Point mutations in an antibody Fv modelled against a heavy-metal-associated domain

The target was a heavy-metal-associated domain-containing protein from a Chloroflexota bacterium.

Target sequence: MATEITLEVPAVHCDSCVKTITRTLQALPTVVIADADPLTKLVRLEFEESAVSIGDIREALDEVGFSAED

Starting Fv, numbered sequentially along each chain: VH: QVHLEESGGGLVKPGGSLRLSCVASGFEIDLSRLSWIRQAPGKGLEWLSYINYNGTTYSNADSMKGRFTISRDNARSSLYLQVHSLRVEDTAVYYCARLRRVPLKDGERTHHWGQGTLVTVSS VL: QSALTQPPSASGTPGQRVTISCSGSSSDFGDVKVHWYQQLPGTAPKLLIYSNSHRRSGVPDRFSGSRSGTSASLAISGLRSEDEADYYCAAYPRRKRPNVFGTGTKVTVL

Folding the sequences together gives this model.
Amino acid sequence: MATEITLEVPAVHCDSCVKTITRTLQALPTVVIADADPLTKLVRLEFEESAVSIGDIREALDEVGFSAED
Amino acid sequence: QVHLEESGGGLVKPGGSLRLSCVASGFEIDLSRLSWIRQAPGKGLEWLSYINYNGTTYSNADSMKGRFTISRDNARSSLYLQVHSLRVEDTAVYYCARLRRVPLKDGERTHHWGQGTLVTVSS
Amino acid sequence: QSALTQPPSASGTPGQRVTISCSGSSSDFGDVKVHWYQQLPGTAPKLLIYSNSHRRSGVPDRFSGSRSGTSASLAISGLRSEDEADYYCAAYPRRKRPNVFGTGTKVTVL
Repeated sequence: MATEITLEVPAVHCDSCVKTITRTLQALPTVVIADADPLTKLVRLEFEESAVSIGDIREALDEVGFSAED
Repeated sequence: QVHLEESGGGLVKPGGSLRLSCVASGFEIDLSRLSWIRQAPGKGLEWLSYINYNGTTYSNADSMKGRFTISRDNARSSLYLQVHSLRVEDTAVYYCARLRRVPLKDGERTHHWGQGTLVTVSS
Repeated sequence: QSALTQPPSASGTPGQRVTISCSGSSSDFGDVKVHWYQQLPGTAPKLLIYSNSHRRSGVPDRFSGSRSGTSASLAISGLRSEDEADYYCAAYPRRKRPNVFGTGTKVTVL
């Protein structure tokens, strides 16, 4: 059963940022980007908790400099 | 096929400076956090610092002590470590590496090391 | 700086099983994954086991990793002379914590 979450990523501000976030998250098991908006700074995604944790998703974003807010 | 190759090591007197370089190739390296690790002769591995793709860093303050500066040039696929005020205890093989906490679909792509460059600090 | 604790050495005869422990504090481990590296003399460390128990492609199945709480273990069954090397565990915590390596274990084949 997929888990849906919305993350605030303050550093995202352009389409290039969205591409980087998308490539980063798509490298993780089961993660699908539902929406990413550089104006609102929100990234909505789905994943299977059995394959990847929210902590893993947050760390992947941190590694590329697009950390999510708590 | 990620490749990491260090250079710039050598023999240097105490108080000297060196610039270590690491050239990276491979698709995933462009989005990767890159690290410098060192290993003194006969000793274990010591993590020094990492730098994220966007240039933000986190460092082992006890090892770095304001004498070392990490940087990267993404256009040249290169990682650097500028070392100043070298001391005998800085003698080590210096490695660049890709070290990841998170799993990837192809997990073996998460961990790559160079072959190292030797820095010897001796009078 | 903290390090993960490993026994300094382990030994066995060809064909035996050798187990290497790796332990740390809850602040170093928590929910982070443990990785294992093999370092042959004069070479860089090479990934052996990632994410607690997954073997890197090309690593023989006689190498296995496991994890329980703040402890991890690498087992080498069917010990061979080419397994003589230094072995390091590693953990990469998040949130402004240093990456940490184990103190290292020298495996000797008798």

All structures were predicted, and every verdict on binding came from computed assessments of their interfaces rather than from measurement.

The first mutant, heavy-chain Asn54→Asp, was expected to reduce affinity. In the starting model, this CDR-H2 asparagine lay against target Gly65 and formed a hydrogen bond to its backbone. With aspartate in its place, the Fv could not be positioned reliably on the target. The two side chains are nearly the same shape, but aspartate is negatively charged, and repulsion from the nearby target residues Asp62 and Glu63 was a plausible cause. The starting design remained the parent sequence, the best so far and the basis for further mutations.

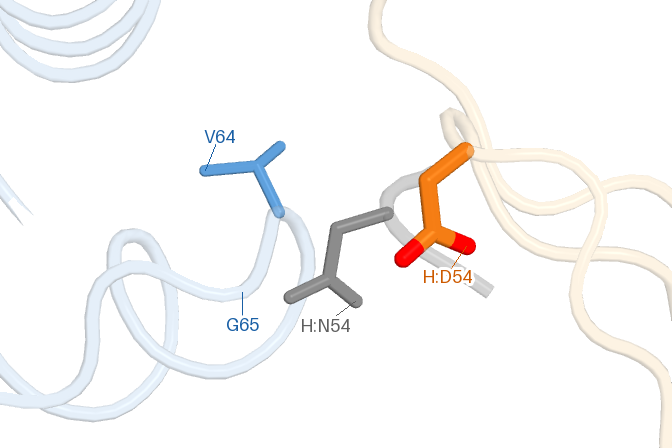
Heavy-chain Asn54→Asp near target Val64 and Gly65, with the old side chain in gray, the new one in orange and target residues in blue. Throughout, dashed lines are the polar contacts of just the one model drawn; only those that persist from model to model count as bonds in the text.

Combining heavy-chain Arg33→Lys with heavy-chain Arg101→Leu gave a predicted loss. Arg33, in CDR-H1, had formed salt bridges with target Glu59 and Asp62 and rested against Glu63. Arg101, in CDR-H3, had paired with target Asp56 and touched Glu59. Both arginines thus faced the acidic side of a target helix. Lysine keeps the charge with fewer hydrogen-bond donors, while leucine removes it altogether. The mutant gave no dependable model of the complex, and the effects of its two mutations could not be separated. Neither was retained.

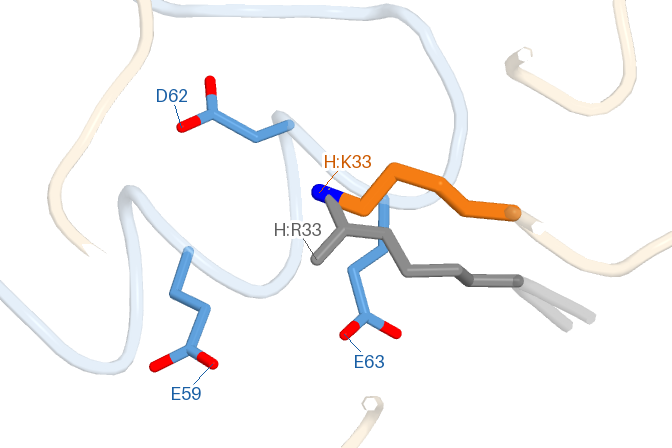
Heavy-chain Arg33→Lys with target Glu59, Asp62 and Glu63.

Heavy-chain Tyr50→Trp left computed binding essentially unchanged. Neither aromatic side chain made a consistent contact with the target from this CDR-H2 position. The larger indole ring apparently fitted without adding anything to the interface, and the parent sequence kept its tyrosine.

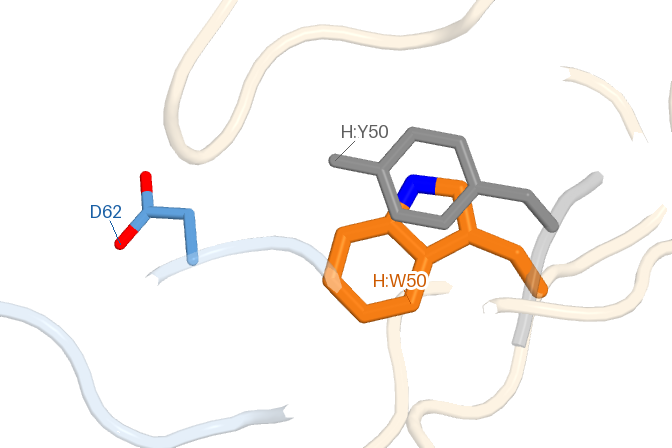
Heavy-chain Tyr50→Trp with target Asp62.

The mutant carrying heavy-chain Asn52→Gly underperformed in silico. Asn52, in CDR-H2, had hydrogen-bonded to the backbone of target Asp62 and lain against Glu63, near the end of the acidic helix. No well-defined binding mode emerged with glycine. Having no side chain, glycine offers little surface for packing and gives the backbone extra freedom, which may have loosened a loop that needed to hold its shape. The mutation was discarded.

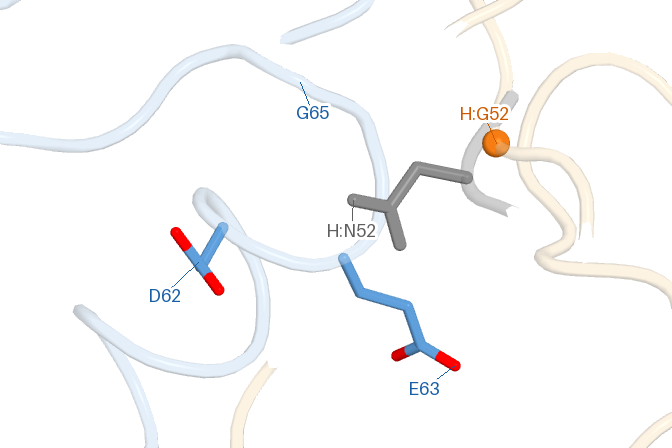
Heavy-chain Asn52→Gly with target Asp62, Glu63 and Gly65.

Together, heavy-chain Arg101→Asn and light-chain Asn99→Tyr were predicted to stabilize the complex. The shorter, neutral Asn101 gave up the salt bridge with target Asp56 and only grazed Glu59. Light-chain position 99, in CDR-L3, had no persistent target contact as either asparagine or tyrosine. Elsewhere, light-chain Arg94 came to rest against target Glu59, and heavy-chain Arg33 lost its salt bridge with Asp62. These contacts did not readily explain the gain, and neither mutation could be credited alone, but the salt bridge from position 101 was evidently dispensable in this combination. The double mutant became the parent sequence.

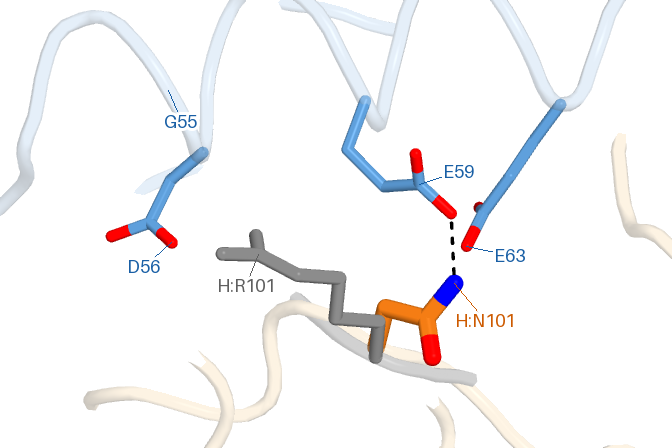
Heavy-chain Arg101→Asn with target Gly55, Asp56, Glu59 and Glu63.

When heavy-chain Arg33→Lys was introduced by itself, computed binding went down. Lysine still lay against target Glu63 but did not reproduce the arginine's salt bridge with Glu59. New salt bridges from light-chain Lys33 to target Asp56 and from light-chain Arg94 to Glu59 did not make up the difference. Positive charge alone therefore seemed insufficient at heavy-chain position 33. Arginine reaches farther than lysine, and its flat guanidinium group can engage both oxygens of a carboxylate, which probably suited this site. Arginine stayed in the parent sequence.

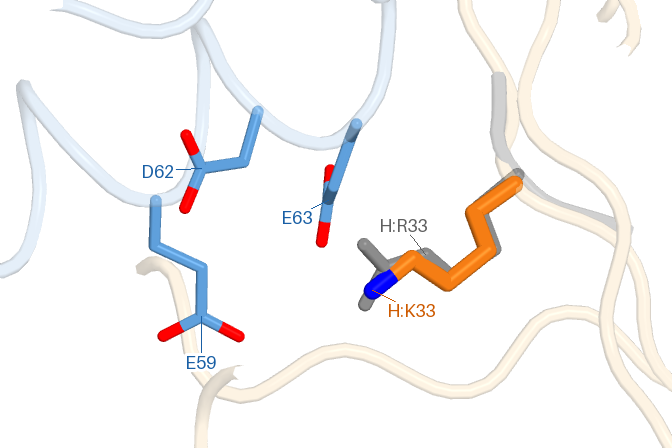
Heavy-chain Arg33→Lys with target Glu59, Asp62 and Glu63.

Light-chain Arg94→Asn had little predicted effect on affinity. In the parent sequence, this CDR-L3 arginine lay across target Gly55 and Glu59 and formed a salt bridge with Asp56, whereas asparagine merely brushed Glu59. However, light-chain Lys33 picked up a salt bridge with Asp56 in the mutant. The handover suggested that Asp56 could take its positive partner from either light-chain loop, which would explain why a well-connected arginine was replaceable. The mutation was not carried forward.

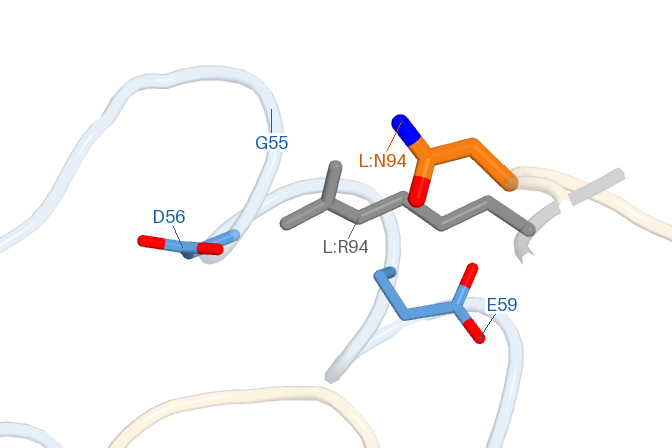
Light-chain Arg94→Asn with target Gly55, Asp56 and Glu59.

Heavy-chain Leu31→Ile performed about as well as the parent sequence in silico. Both isomers packed against target Arg23 from CDR-H1, so this contact appeared indifferent to where the hydrophobic side chain branched. Heavy-chain Tyr53 gained a contact with target Thr20, without an evident benefit. Leucine was kept.

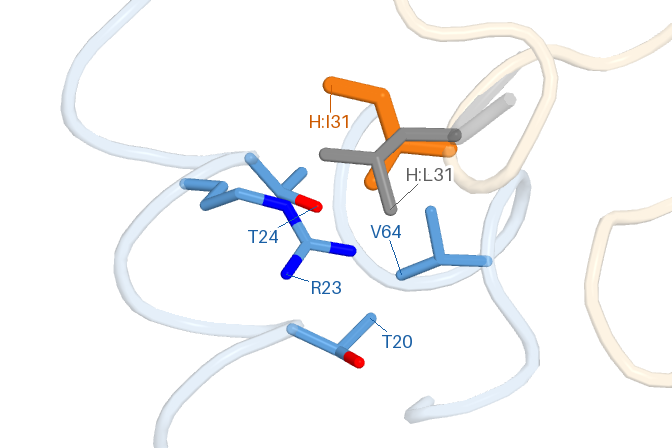
Heavy-chain Leu31→Ile with target Thr20, Arg23, Thr24 and Val64.

Pairing heavy-chain Asn52→Ala with light-chain Arg94→Lys produced no appreciable change in computed binding. Where Asn52 had packed against target Glu63, alanine made only glancing contacts along the stretch from Asp62 to Gly65. Nearby, heavy-chain Asn54 gained a backbone-to-backbone hydrogen bond with target Val64, and heavy-chain Tyr53 met Thr20. Light-chain Lys94 preserved the salt bridge with Asp56 and the contact with Glu59, though not the contact with Gly55.

Unless the two mutations offset each other, the amide of Asn52 was not essential. Alanine restrains the backbone more than glycine does, which may explain their different outcomes, although they were tested in different backgrounds. The parent sequence was unchanged.

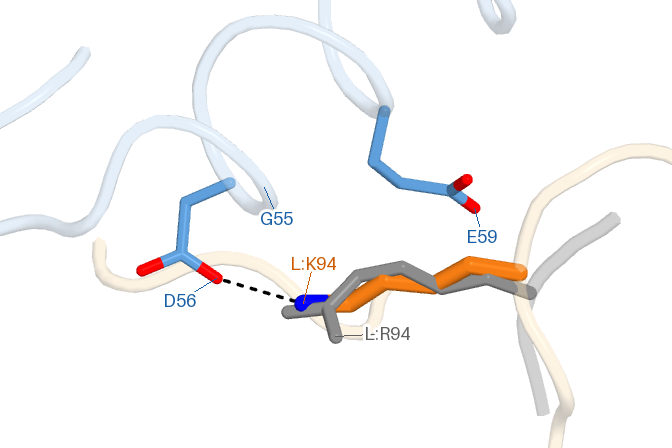
Light-chain Arg94→Lys with target Gly55, Asp56 and Glu59.

Heavy-chain Arg33→Thr was predicted to destabilize the complex. Arginine had supplied a salt bridge with target Glu59 and packing against Glu63, and the threonine mutant could not be placed on the target with confidence. Short and uncharged, threonine was poorly equipped for either role. Taken with the lysine result, this suggested that the position needed the reach and geometry of arginine as well as its charge. The mutation was dropped.

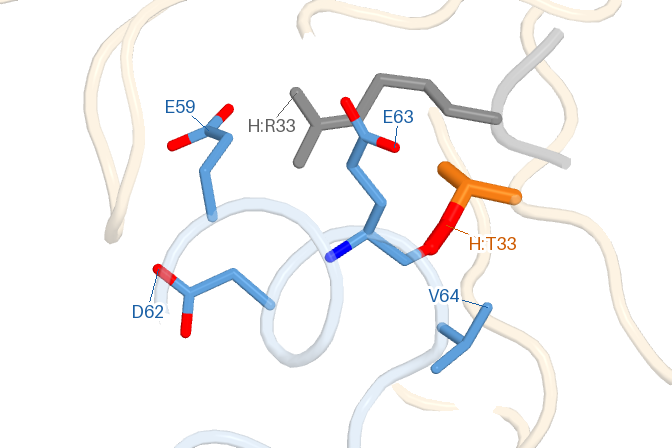
Heavy-chain Arg33→Thr with target Glu59, Asp62, Glu63 and Val64.

A large predicted loss followed heavy-chain Asn52→Trp. The asparagine had fitted against target Glu63, and no reliable model of the complex was obtained with tryptophan. The bulky indole probably could not be accommodated where CDR-H2 approached the end of the target helix. With alanine tolerated and glycine unfavorable, position 52 seemed to call for a side chain that was present but small. The parent sequence retained asparagine.

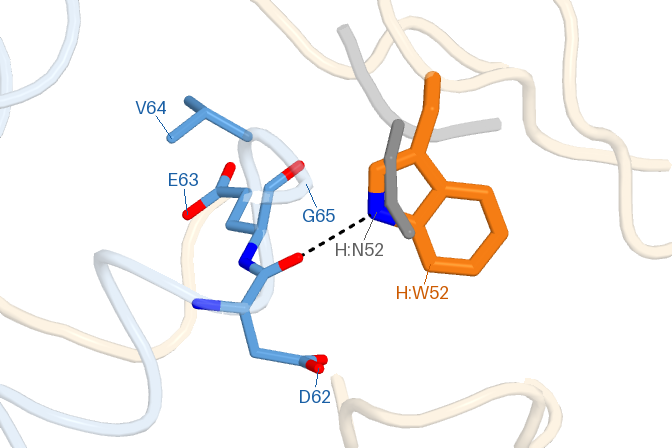
Heavy-chain Asn52→Trp with target Asp62, Glu63, Val64 and Gly65.

Light-chain Lys33→Arg was expected to enhance affinity. In the parent sequence, this CDR-L1 lysine had no lasting contact with the target, although it had reached target Asp56 in some earlier mutants. Arginine formed a salt bridge with Asp56, and another appeared between heavy-chain Glu28 and target Arg23. Because the net charge was unchanged, the improvement plausibly came from the longer side chain and its greater capacity for hydrogen bonding to the carboxylate. This mutant became the parent sequence.

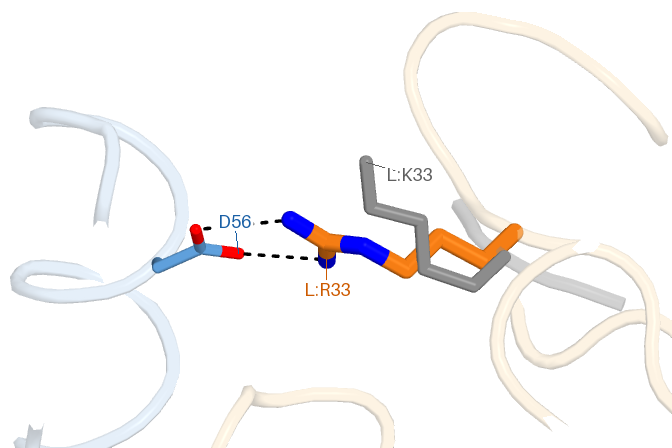
Light-chain Lys33→Arg with target Asp56.

The CDR-H3 mutant with heavy-chain Arg100→Ser and Leu104→Phe outperformed the parent sequence in silico. Ser100 replaced a salt bridge to target Glu63 with a hydrogen bond to the same residue. Leu104 had touched target Ala27, and the larger Phe104 covered both Ala27 and Leu28, a nonpolar patch where a helix runs into a loop. Between the mutated positions, heavy-chain Val102 lost contact with target Leu28 and Asp56, and heavy-chain Pro103 with Pro29.

The aromatic ring may have buried the patch more effectively, and serine may have satisfied Glu63 without the cost of immobilizing a long side chain. Since the mutations were made together, their shares of the predicted gain were unknown. Both entered the parent sequence.

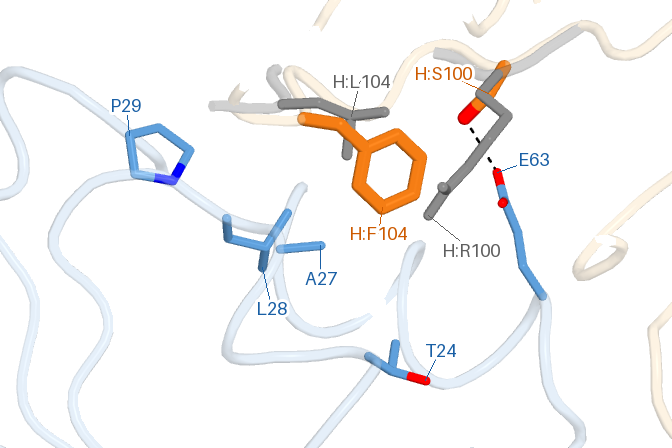
Heavy-chain Leu104→Phe and Arg100→Ser with target Thr24, Ala27, Leu28, Pro29 and Glu63.

Computed binding held roughly level when heavy-chain Asn54→Leu was combined with light-chain Arg33→Tyr. Asn54 had rested against target Val64 and Gly65, but leucine made no regular contact. Light-chain Tyr33 exchanged the salt bridge with target Asp56 for a hydrogen bond and packing against that residue, suggesting that a long neutral donor could also serve there.

The heavy-chain contacts shifted as well. Asn52 no longer touched target Glu63, and Tyr53 lost its backbone hydrogen bond with Glu63 and its contact with Val64. In exchange, heavy-chain Arg33 gained a salt bridge with Asp62 and a backbone hydrogen bond with Glu63, while heavy-chain Phe27 met target Arg23. These changes appeared to balance, and neither mutation was adopted.

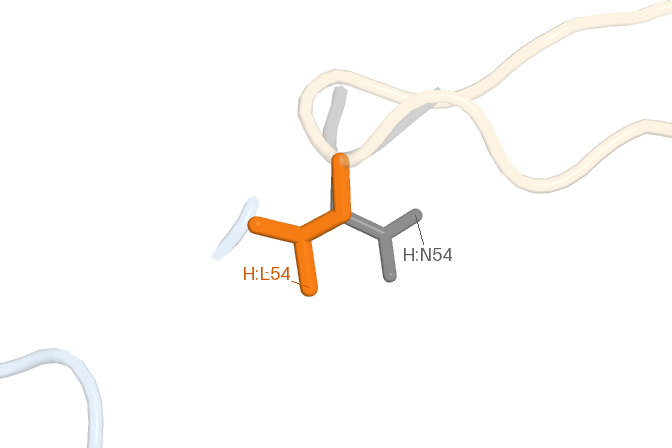
Heavy-chain Asn54→Leu, with the parent sequence superimposed on the mutant's pose and no target residue near enough to be drawn.

Heavy-chain Asn54→Ser together with heavy-chain Lys105→Trp was expected to reduce affinity sharply. Besides the contacts of Asn54 with target Val64 and Gly65, the parent sequence had an extensive set from Lys105 in CDR-H3. That lysine hydrogen-bonded to the backbone of target Gln26, made a backbone-to-backbone hydrogen bond with Ala27, and lay along Ala27, Leu28 and Pro29. The mutant yielded no trustworthy binding mode. A broad, rigid tryptophan might have disrupted the close fit of the slender lysine, but a contribution from Ser54 could not be excluded. Both mutations were set aside.

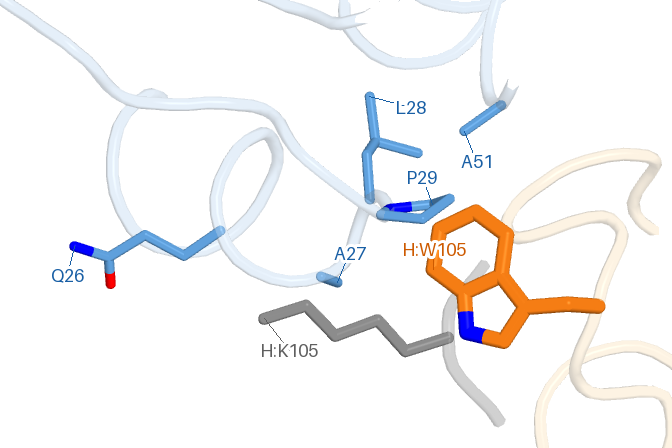
Heavy-chain Lys105→Trp, with the mutant superimposed on the pose of the parent sequence, beside target Gln26, Ala27, Leu28, Pro29 and Ala51.

The best design overall carried heavy-chain Arg100→Ser, Arg101→Asn and Leu104→Phe, with light-chain Lys33→Arg and Asn99→Tyr. It showed a large predicted gain over the starting Fv, and its interface was modelled with confidence.

Final Fv sequence: VH: QVHLEESGGGLVKPGGSLRLSCVASGFEIDLSRLSWIRQAPGKGLEWLSYINYNGTTYSNADSMKGRFTISRDNARSSLYLQVHSLRVEDTAVYYCARLSNVPFKDGERTHHWGQGTLVTVSS VL: QSALTQPPSASGTPGQRVTISCSGSSSDFGDVRVHWYQQLPGTAPKLLIYSNSHRRSGVPDRFSGSRSGTSASLAISGLRSEDEADYYCAAYPRRKRPYVFGTGTKVTVL

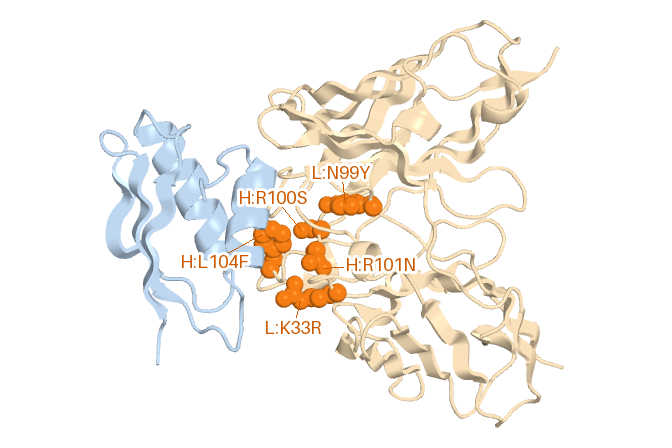
The whole final complex, with the target in pale blue, the Fv in pale orange and the side chains that differ from the start as orange spheres.

The predictions favored a binder that met the target's acidic helix with well-placed hydrogen-bond donors. Arginine was preferred at heavy-chain position 33, facing target Glu59 and Glu63, where both lysine and threonine gave predicted losses. Target Asp56 was served by light-chain Arg33 and Arg94. Arginine improved on lysine at the former, with tyrosine a possible alternative, while the latter tolerated substitution. More positive charge was not always better, since the favored mutants placed the small polar residues serine and asparagine at heavy-chain positions 100 and 101, each alongside a second mutation.

On the neighboring patch of target Ala27, Leu28 and Pro29, the best model used an aromatic ring at heavy-chain position 104 and a lysine at 105 that hydrogen-bonded to the target backbone, while heavy-chain Val102 and Pro103 packed along the acidic helix. At the end of that helix, from Asp62 to Gly65, the predictions favored a small residue such as asparagine at heavy-chain position 52 and an uncharged one at 54, flanking Tyr53. They argued against glycine or tryptophan at 52, aspartate at 54, and the combination of serine at 54 with tryptophan at 105.